# Side-chain substitutions at a minibinder–pyrophosphokinase interface

The target was 2-amino-4-hydroxy-6-hydroxymethyldihydropteridine pyrophosphokinase from Bacteroidota.

Target sequence: MQVPKLQTLFLSLGSNLGNREENLNQAIQLIRQNISTNLSISNIYETEPWGNLNQAGFLNLILKIENSSFVPHDILEKIQKIENELGRVRVEKWGERCIDIDIIYYDDLIINDARLVIPHPFVQERKFVLVPLADVAPDWVHPILQKTTLQMLQDCPDNGWIKVYERL

Starting binder sequence: MTIYEQIRYVYREARRLARRYKRGRISEEEAIDAFKDVLAEVPFSYKWKFFLLSEFKKLLRAA

Backbone model:
């Protein structure tokens, strides 16, 4: 049986260290160079700082990448390379980065191994994923939960504040 | 160990540390520091580790 290839990749990008806007812009440029130029980009959102109040809030966005031809583990390796290239980090216990890139979905694939989980296990938990995801894919169905982005946003337990940082 | 097994491990350790705190065996600061060590063992992004840490602090402070 032949199935049309719809290989839509959703990436979450976040930054709360250094020049957050520049970190996001550089990550997007490296994604264009190493993964795909066929990108839809959400608005940029700011969420409350986590942990100590001395930290800047996270800036978050979602990239929707259509017609990706890479296998999922290749995407993971490319993402990790981009994070490392951009990340001069001040090391705490957690190995902080200037940029976080997480795979949210790759079409309707379900993967759970030692290095990679798709869909991301916490998609439904946080507005910093769901709000920008709704900009580019409000009706996309989570392959496990069988809920759309908008349905998950309605059910989301996250009480933290989120605000538009930059309209795109 | 799969990522979901790592998530279950993190939740189990959160509950264990919260019980020790509530029984007076460790301070809140000691519980938080120990949970940060648990989070350091898993390959989650740091924004997700901050989310889990926030949830752990709520667990410690729950009545």
């Amino acid at each position: 049986m032949q199935v049309p290839k719809l290989q839509t990749l959703f990436l979450s990008l976040g930054s709360n260290l250094g020049n957050r806007e520049e970190n996001l812009n550089q990550a997007i440029q490296l994604i264009r160079q190493n993964i795909s130029t066929n990108l839809s980009i959400s608005n940029i959102y700011e969420t409350e700082p986590w942990g100590n109040l001395n930290q800047a809030g996270f800036l978050n966005l979602i990239l929707k990448i259509e017609n990706s031809s890479f296998v999922p583990h290749d995407i993971l390796e490319k993402i990790q390379k981009i994070e490392n290239e951009l990340g001069r980090v001040r090391v705490e216990k957690w190995g902080e980065r200037c940029i976080d890139i997480d795979i949210i979905y790759y079409d309707d694939l379900i993967i759970n191994d030692a290095r990679l989980v798709i869909p991301h296990p916490f998609v439904q938990e946080r507005k910093f994923v769901l709000v920008p995801l709704a900009d580019v894919a409000p009706d996309w169905v989570h392959p496990i939960l069988q809920k759309t982005t908008l349905q998950m946003l309605q059910d989301c337990p996250d009480n933290g504040w989120i605000k538009v940082y930059e309209r795109l | 160990m799969t990522i979901y097994e790592q998530i279950r491990y993190v939740y189990r350790e959160a509950r264990r540390l919260a019980r020790r705190y509530k029984r007076g065996r460790i301070s809140e600061e000691e519980a938080i520091d120990a949970f940060k060590d648990v989070l350091a063992e898993v390959p989650f992004s740091y924004k997700w580790k901050f989310f889990l840490l926030s949830e752990f602090k709520k667990l410690l402070r729950a009545a």

All structures and binding effects described here were computed, not measured.

## Helix 3 and the target's Asp100

The first variant combined Ala40→Asp, Tyr46→Met and Lys47→Phe in the binder, and the predicted verdict was a roughly equivalent binder. Asp40, in helix 2, added a salt bridge to target Lys93 and a hydrogen bond to Trp94. In helix 3, Met46 exchanged the target's Phe58 and Glu96 for Trp94 and Arg97. Phe47 stayed against target Phe58 and Phe128 but lacked the lysine's bonds to Ser12, Asn60 and Asp102. Gains and losses may have cancelled, and the starting sequence remained the working design.

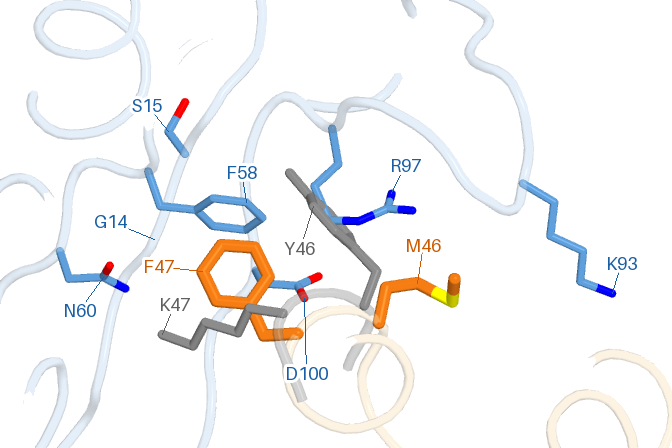
Lys47→Phe and Tyr46→Met near target Phe58, Arg97 and Asp100, with old side chains gray, new ones orange and target residues blue. Only one of the repeated predictions is pictured each time, with dashes for its possible hydrogen bonds; some don't hold up in repeat predictions, and the text doesn't count them.

Judged against the working design, Lys47→Glu conferred little change in predicted binding and was not kept. The glutamate lost the salt bridge to target Asp102 and brought a like charge near Asp100, while retaining the backbone hydrogen bond to Asp100 and the packing on Phe58 and Phe128. Tolerance of a charge reversal suggested that the lysine's charge contributed little overall.

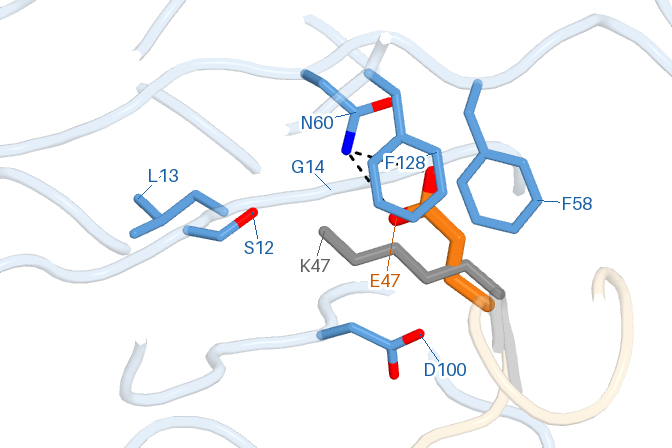
Lys47→Glu among target Phe58, Asn60, Asp100 and Phe128.

## Helix 1 and the aromatic residues of helix 3

Ile3→Val merited a look because it left predicted binding about the same. At the start of helix 1, the shorter side chain lost target Ala114 but still rested on Leu116 and Val117, and the main-chain hydrogen bond to Asp113 survived. The extra carbon seemed dispensable, though Ile3 was retained.

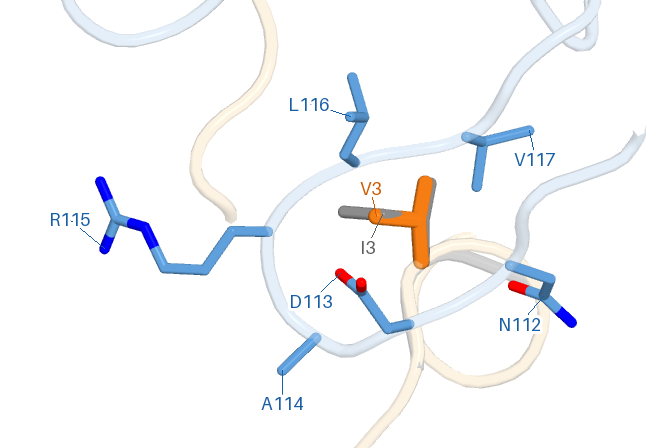
Ile3→Val beside target Asp113, Ala114, Leu116 and Val117.

With Ala40→Gln, Trp48→Thr and Lys57→Tyr, predicted affinity was lower than that of the working design, which stood. No reliable pose emerged. Trp48 had occupied a pocket formed by target His120, Phe122, Arg126, Phe128 and Val129, and had hydrogen-bonded to Asp102 and His120. Threonine could plausibly have left this pocket empty, but the other substitutions may have contributed.

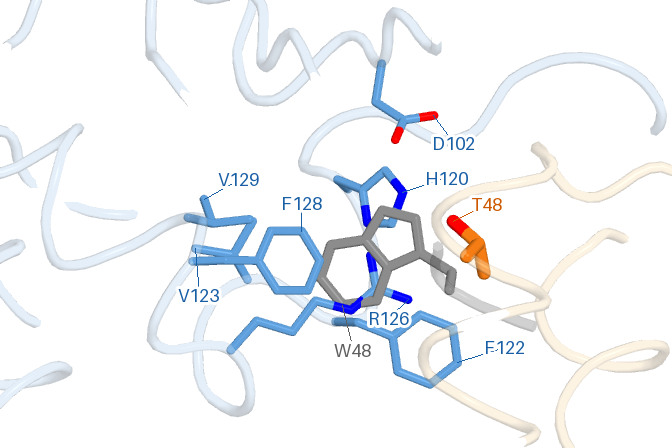
Trp48→Thr near target Asp102, His120, Phe122 and Phe128.

For Tyr4→Leu with Phe50→Tyr, the computed verdict was an improved binder, and this became the working design. Leu4 kept the backbone hydrogen bond to target Asn112 and the packing on Val117 but no longer reached Pro121, while binder Thr2 gained a hydrogen bond to Asn112. Tyr50 lost target Phe58, stayed against Trp50 and Trp94, and added a hydrogen bond to Gln55. Either substitution could have supplied the gain.

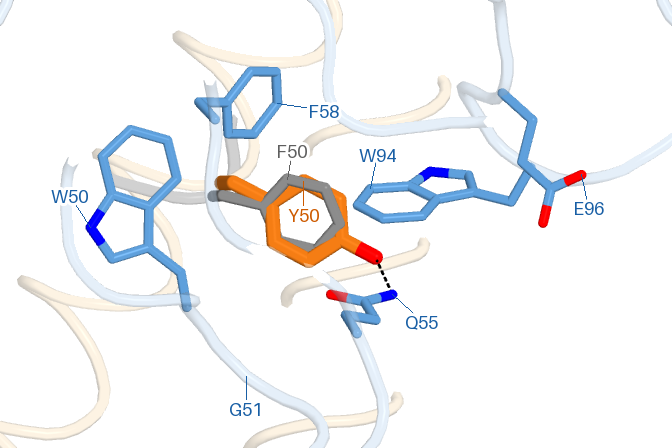
Phe50→Tyr among target Trp50, Gln55, Phe58 and Trp94.

Relative to that design, Leu4→Glu, Ala40→Val and Ser45→Ala conferred greatly diminished predicted binding and were discarded. The complex could not be modelled with confidence. Glutamate would have put a charge where leucine met target Val117, and alanine lacked the hydroxyl with which Ser45, in the loop before helix 3, could bond to target Asp102. Both were plausible costs, whereas Ala40 had only grazed target Trp94.

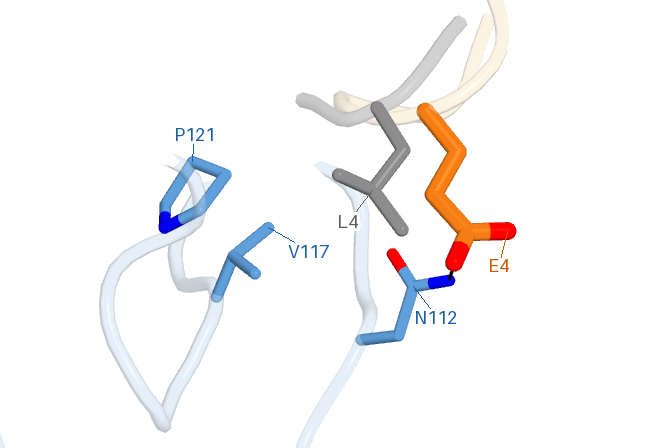
Leu4→Glu beside target Asn112, Val117 and Pro121.

The combination of Ile3→Val, Lys36→Arg and Tyr46→Glu deserved attention because it severely impaired predicted binding. It gave no dependable pose and was dropped. Valine had been tolerated alone, and Lys36 had only skimmed target Trp94. Suspicion therefore fell on Glu46, which replaced a ring lying against target Phe58 and Trp94 with a negative charge near Glu96 and Asp100.

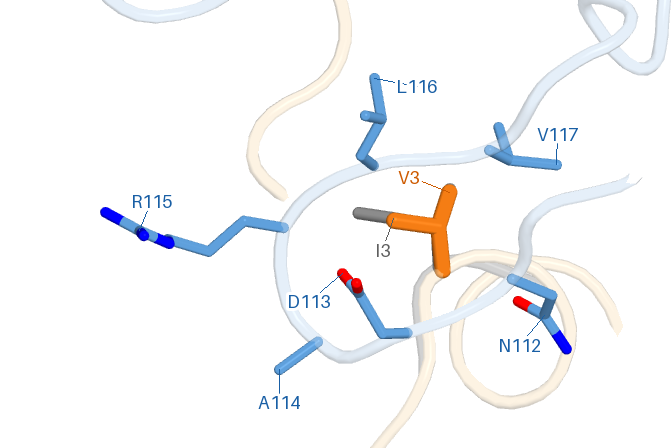
Ile3→Val near target Asn112, Asp113, Leu116 and Val117.

## The pocket beside the target's Phe122

The variant carrying Lys47→Phe, Trp48→Met and Phe51→His had, by prediction, a much higher affinity, and it became the working design. Phe47 now took over the pocket that Trp48 had filled, contacting target Asp102, His120, Phe122, Arg126, Phe128 and Val129 while keeping its backbone bond to Asp100. Met48 rested on Phe122 alone. His51 lay against target Phe122 and Glu125, and both it and binder Ser54 hydrogen-bonded to Arg126. Phe47 had not reached this pocket in the first variant, with Trp48 present, so the substitutions probably cooperated.

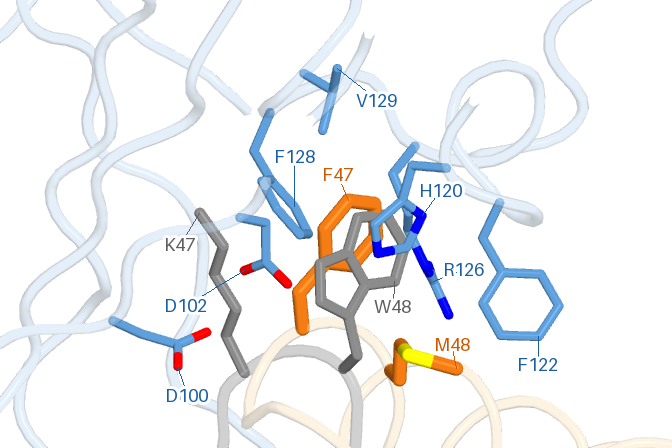
Lys47→Phe and Trp48→Met near target His120, Phe122, Arg126, Phe128 and Val129.

For Phe47→Tyr, the modelled verdict was a greatly impaired binder, and phenylalanine stayed. Tyrosine sat in the same pocket and gained a hydrogen bond to the backbone of target Phe122, but lost contact with Arg126. The new bond presumably did not repay the cost of accommodating and desolvating a hydroxyl there.

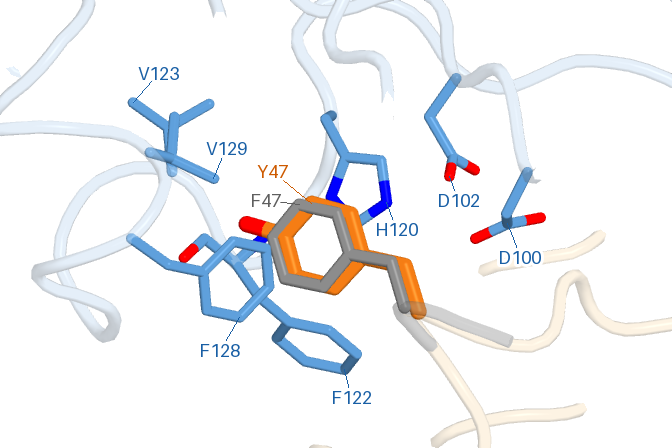
Phe47→Tyr among target Asp102, His120, Phe122 and Val129.

Compared with the working design, His51→Asp with Ser54→Gly conferred far weaker predicted binding and was set aside. Asp51 formed a salt bridge with target Arg126 but left Phe122 and Glu125, and Gly54 lost the serine's bond to Arg126. Binder Phe47 also drew away from target Asp102 and His120, and Ile7 from Phe122. The salt bridge apparently could not offset this loosening, and glycine may also have destabilized helix 3.

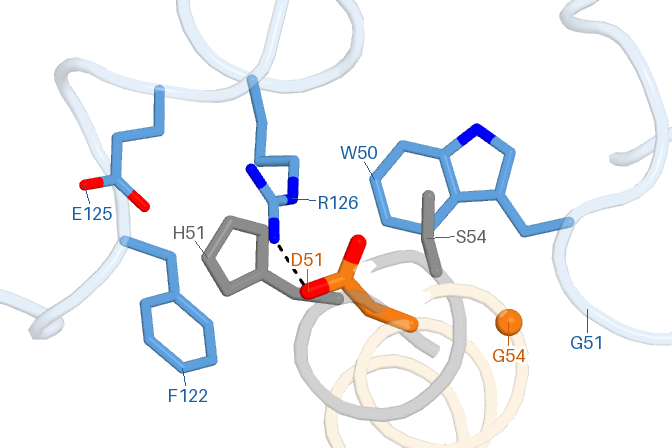
His51→Asp and Ser54→Gly near target Trp50, Phe122, Glu125 and Arg126.

Tyr11→Arg merited a look because it improved predicted binding, and it was carried into the working design. Both side chains at this helix 1 position only brushed target Phe122, and binder Tyr46 lost its contact with target Arg97. The contacts did not explain the gain.

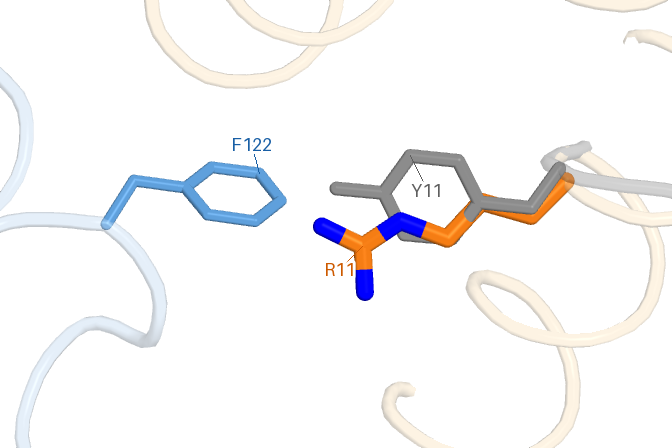
Tyr11→Arg near target Phe122.

## The target's Lys93–Asp100 and Asn112–Val117 segments

With Ile3→Arg, Tyr46→Arg and Met48→His, computed affinity fell far below that of the working design, which was retained. No trustworthy pose was obtained. All the substitutions made packed side chains more polar: Ile3 had lain along target Ala114 to Val117, Tyr46 against Trp50, Phe58 and Trp94, and Met48 on Phe122. Lost hydrophobic packing was a likely cause, though it could not be assigned to one position.

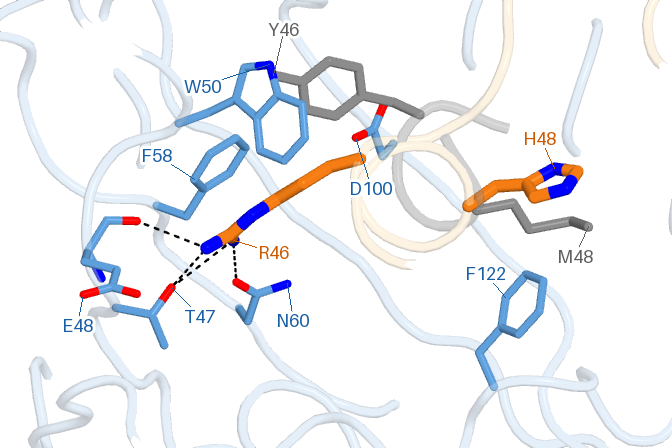
Tyr46→Arg and Met48→His near target Trp50, Phe58, Asp100 and Phe122.

For Ile3→Val with Ala40→Asp, the predicted verdict was an essentially equivalent binder, and neither was adopted. Val3 again lost target Ala114 while preserving its backbone bonds. Asp40 again formed a salt bridge with target Lys93 and a hydrogen bond to Trp94. These polar contacts seemed to add little, perhaps because water competed for them.

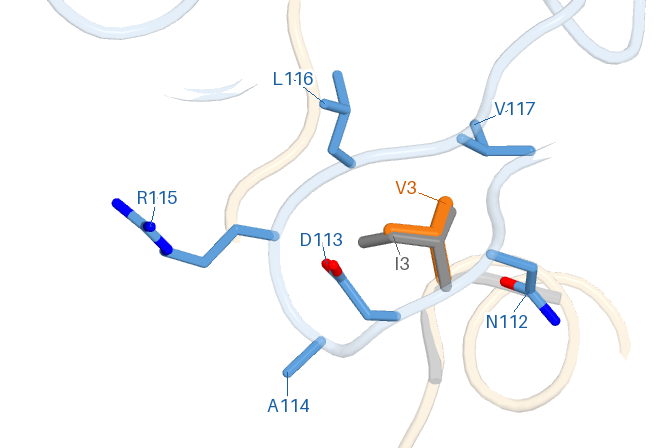
Ile3→Val alongside target Asp113, Ala114, Arg115 and Val117.

Set against the working design, Arg25→Glu, Lys36→Ala and Tyr46→Met conferred improved predicted binding, and all were carried forward. Loop position 25 had no persistent target contact before or after. Ala36 still packed on target Lys93 and Trp94, without placing a positive charge beside Lys93. Met46 left the target's aromatic residues to lie along Glu96, Arg97 and Asp100, bonding to Asp100 through its backbone. Binder Tyr50 meanwhile gained target Phe58 and a hydrogen bond to Glu96. Charge relief and repacking may both have helped, but neither was isolated.

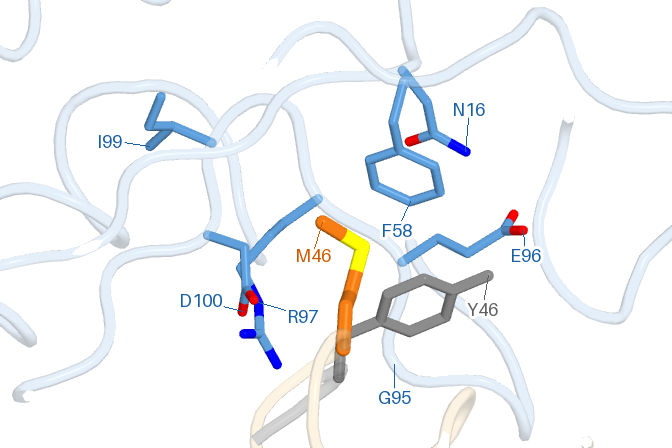
Tyr46→Met among target Phe58, Glu96, Arg97 and Asp100.

Met46→Lys, Lys49→Tyr and Lys57→Glu together deserved attention because they impaired predicted binding, and the variant was not kept. Lys46 formed salt bridges with target Glu96 and Asp100 and a hydrogen bond to Asn16. However, neither Tyr49 nor Glu57 held a lasting target contact, so Lys57's bond to the backbone of target Gly51 disappeared. The salt bridges from binder Asp33 and Asp37 to target Lys93 were also lost. The new ion pairs apparently did not compensate.

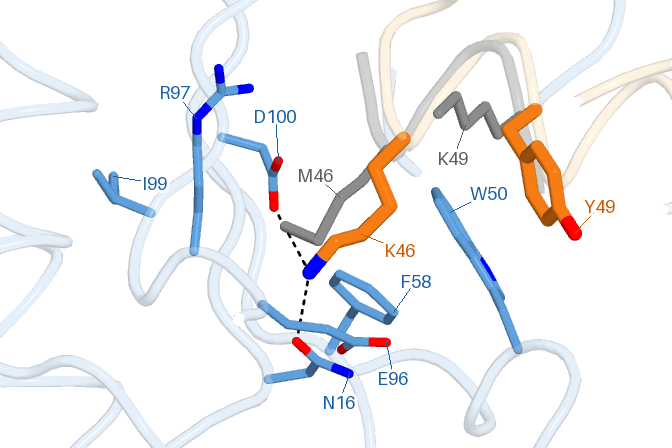
Met46→Lys and Lys49→Tyr near target Asn16, Phe58, Glu96 and Asp100.

## The target's aromatic side chains

The variant with Ile3→Val, Met46→Gly and Phe47→Trp had a far lower predicted affinity than the working design and was discarded. Val3 behaved as before. Gly46 scarcely reached target Asp100, and although Trp47 filled the pocket and extended to target Trp50 and Ile104, positions 46 and 47 both lost their backbone bonds to Asp100. A flexible glycine, an oversized ring or both may have unseated the start of helix 3.

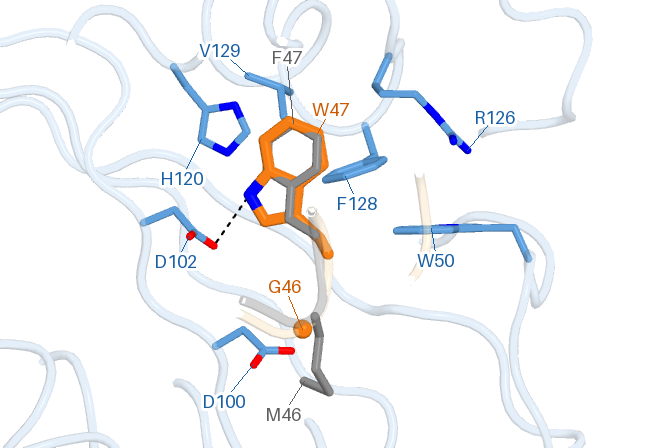
Phe47→Trp and Met46→Gly near target Trp50, Asp100, His120 and Phe128.

For Gln6→Met with Tyr50→Phe, the computed verdict was a comparable binder, leaving the working design unchanged. Position 6 only skimmed target Ala114 in either form. Phe50 lost the hydrogen bond to target Glu96 but kept Trp50 and Phe58 and added packing on Leu53 and Trp94, while binder Asp37 lost its salt bridge to target Lys93. The ring at position 50 therefore seemed more important than its hydroxyl.

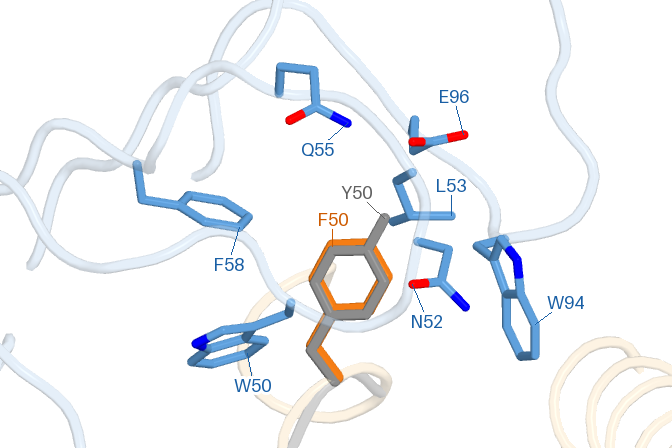
Tyr50→Phe among target Trp50, Leu53, Phe58, Trp94 and Glu96.

## What the target asks of a binder

The best design was the one completed by Arg25→Glu, Lys36→Ala and Tyr46→Met, which also carried Leu4, Arg11, Phe47, Met48, Tyr50 and His51. Its interface was modelled with confidence, and it was predicted to bind far better than the starting sequence.

Final binder sequence: MTILEQIRYVRREARRLARRYKRGEISEEEAIDAFADVLAEVPFSMFMKYHLLSEFKKLLRAA

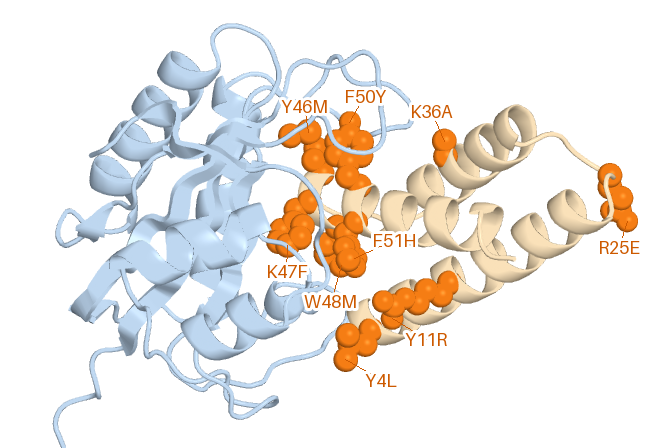
The final complex, with the target pale blue, the binder pale orange and side chains that differ from the start shown as orange spheres.

Above all, the predictions favored an aromatic ring in the pocket lined by target His120, Phe122, Phe128 and Val129, best supplied by binder Phe47 in combination with Met48 and His51. Around it, they favored an uncharged packing residue such as methionine at position 46, backbone bonds from positions 46 and 47 to target Asp100, and tyrosine or phenylalanine at position 50 against target Trp50 and Phe58. In helix 1, aliphatic residues at positions 3 and 4 suited the target's Asn112–Val117 segment, and arginine was preferred to tyrosine at position 11 for reasons that remained unclear. Helix 2 of the best design met target Lys93 and Trp94 with Asp33, Ala36, Asp37 and Leu39.

The clearest substitution to avoid was tyrosine at position 47. On the weaker evidence of combined substitutions, the predictions also disfavored charges at positions 3, 4 and 46, aspartate at 51, tryptophan at 47, threonine or histidine at 48, and glycine within helix 3. Added salt bridges did not reliably improve predicted binding, and preserving the packing and backbone bonds appeared to matter more.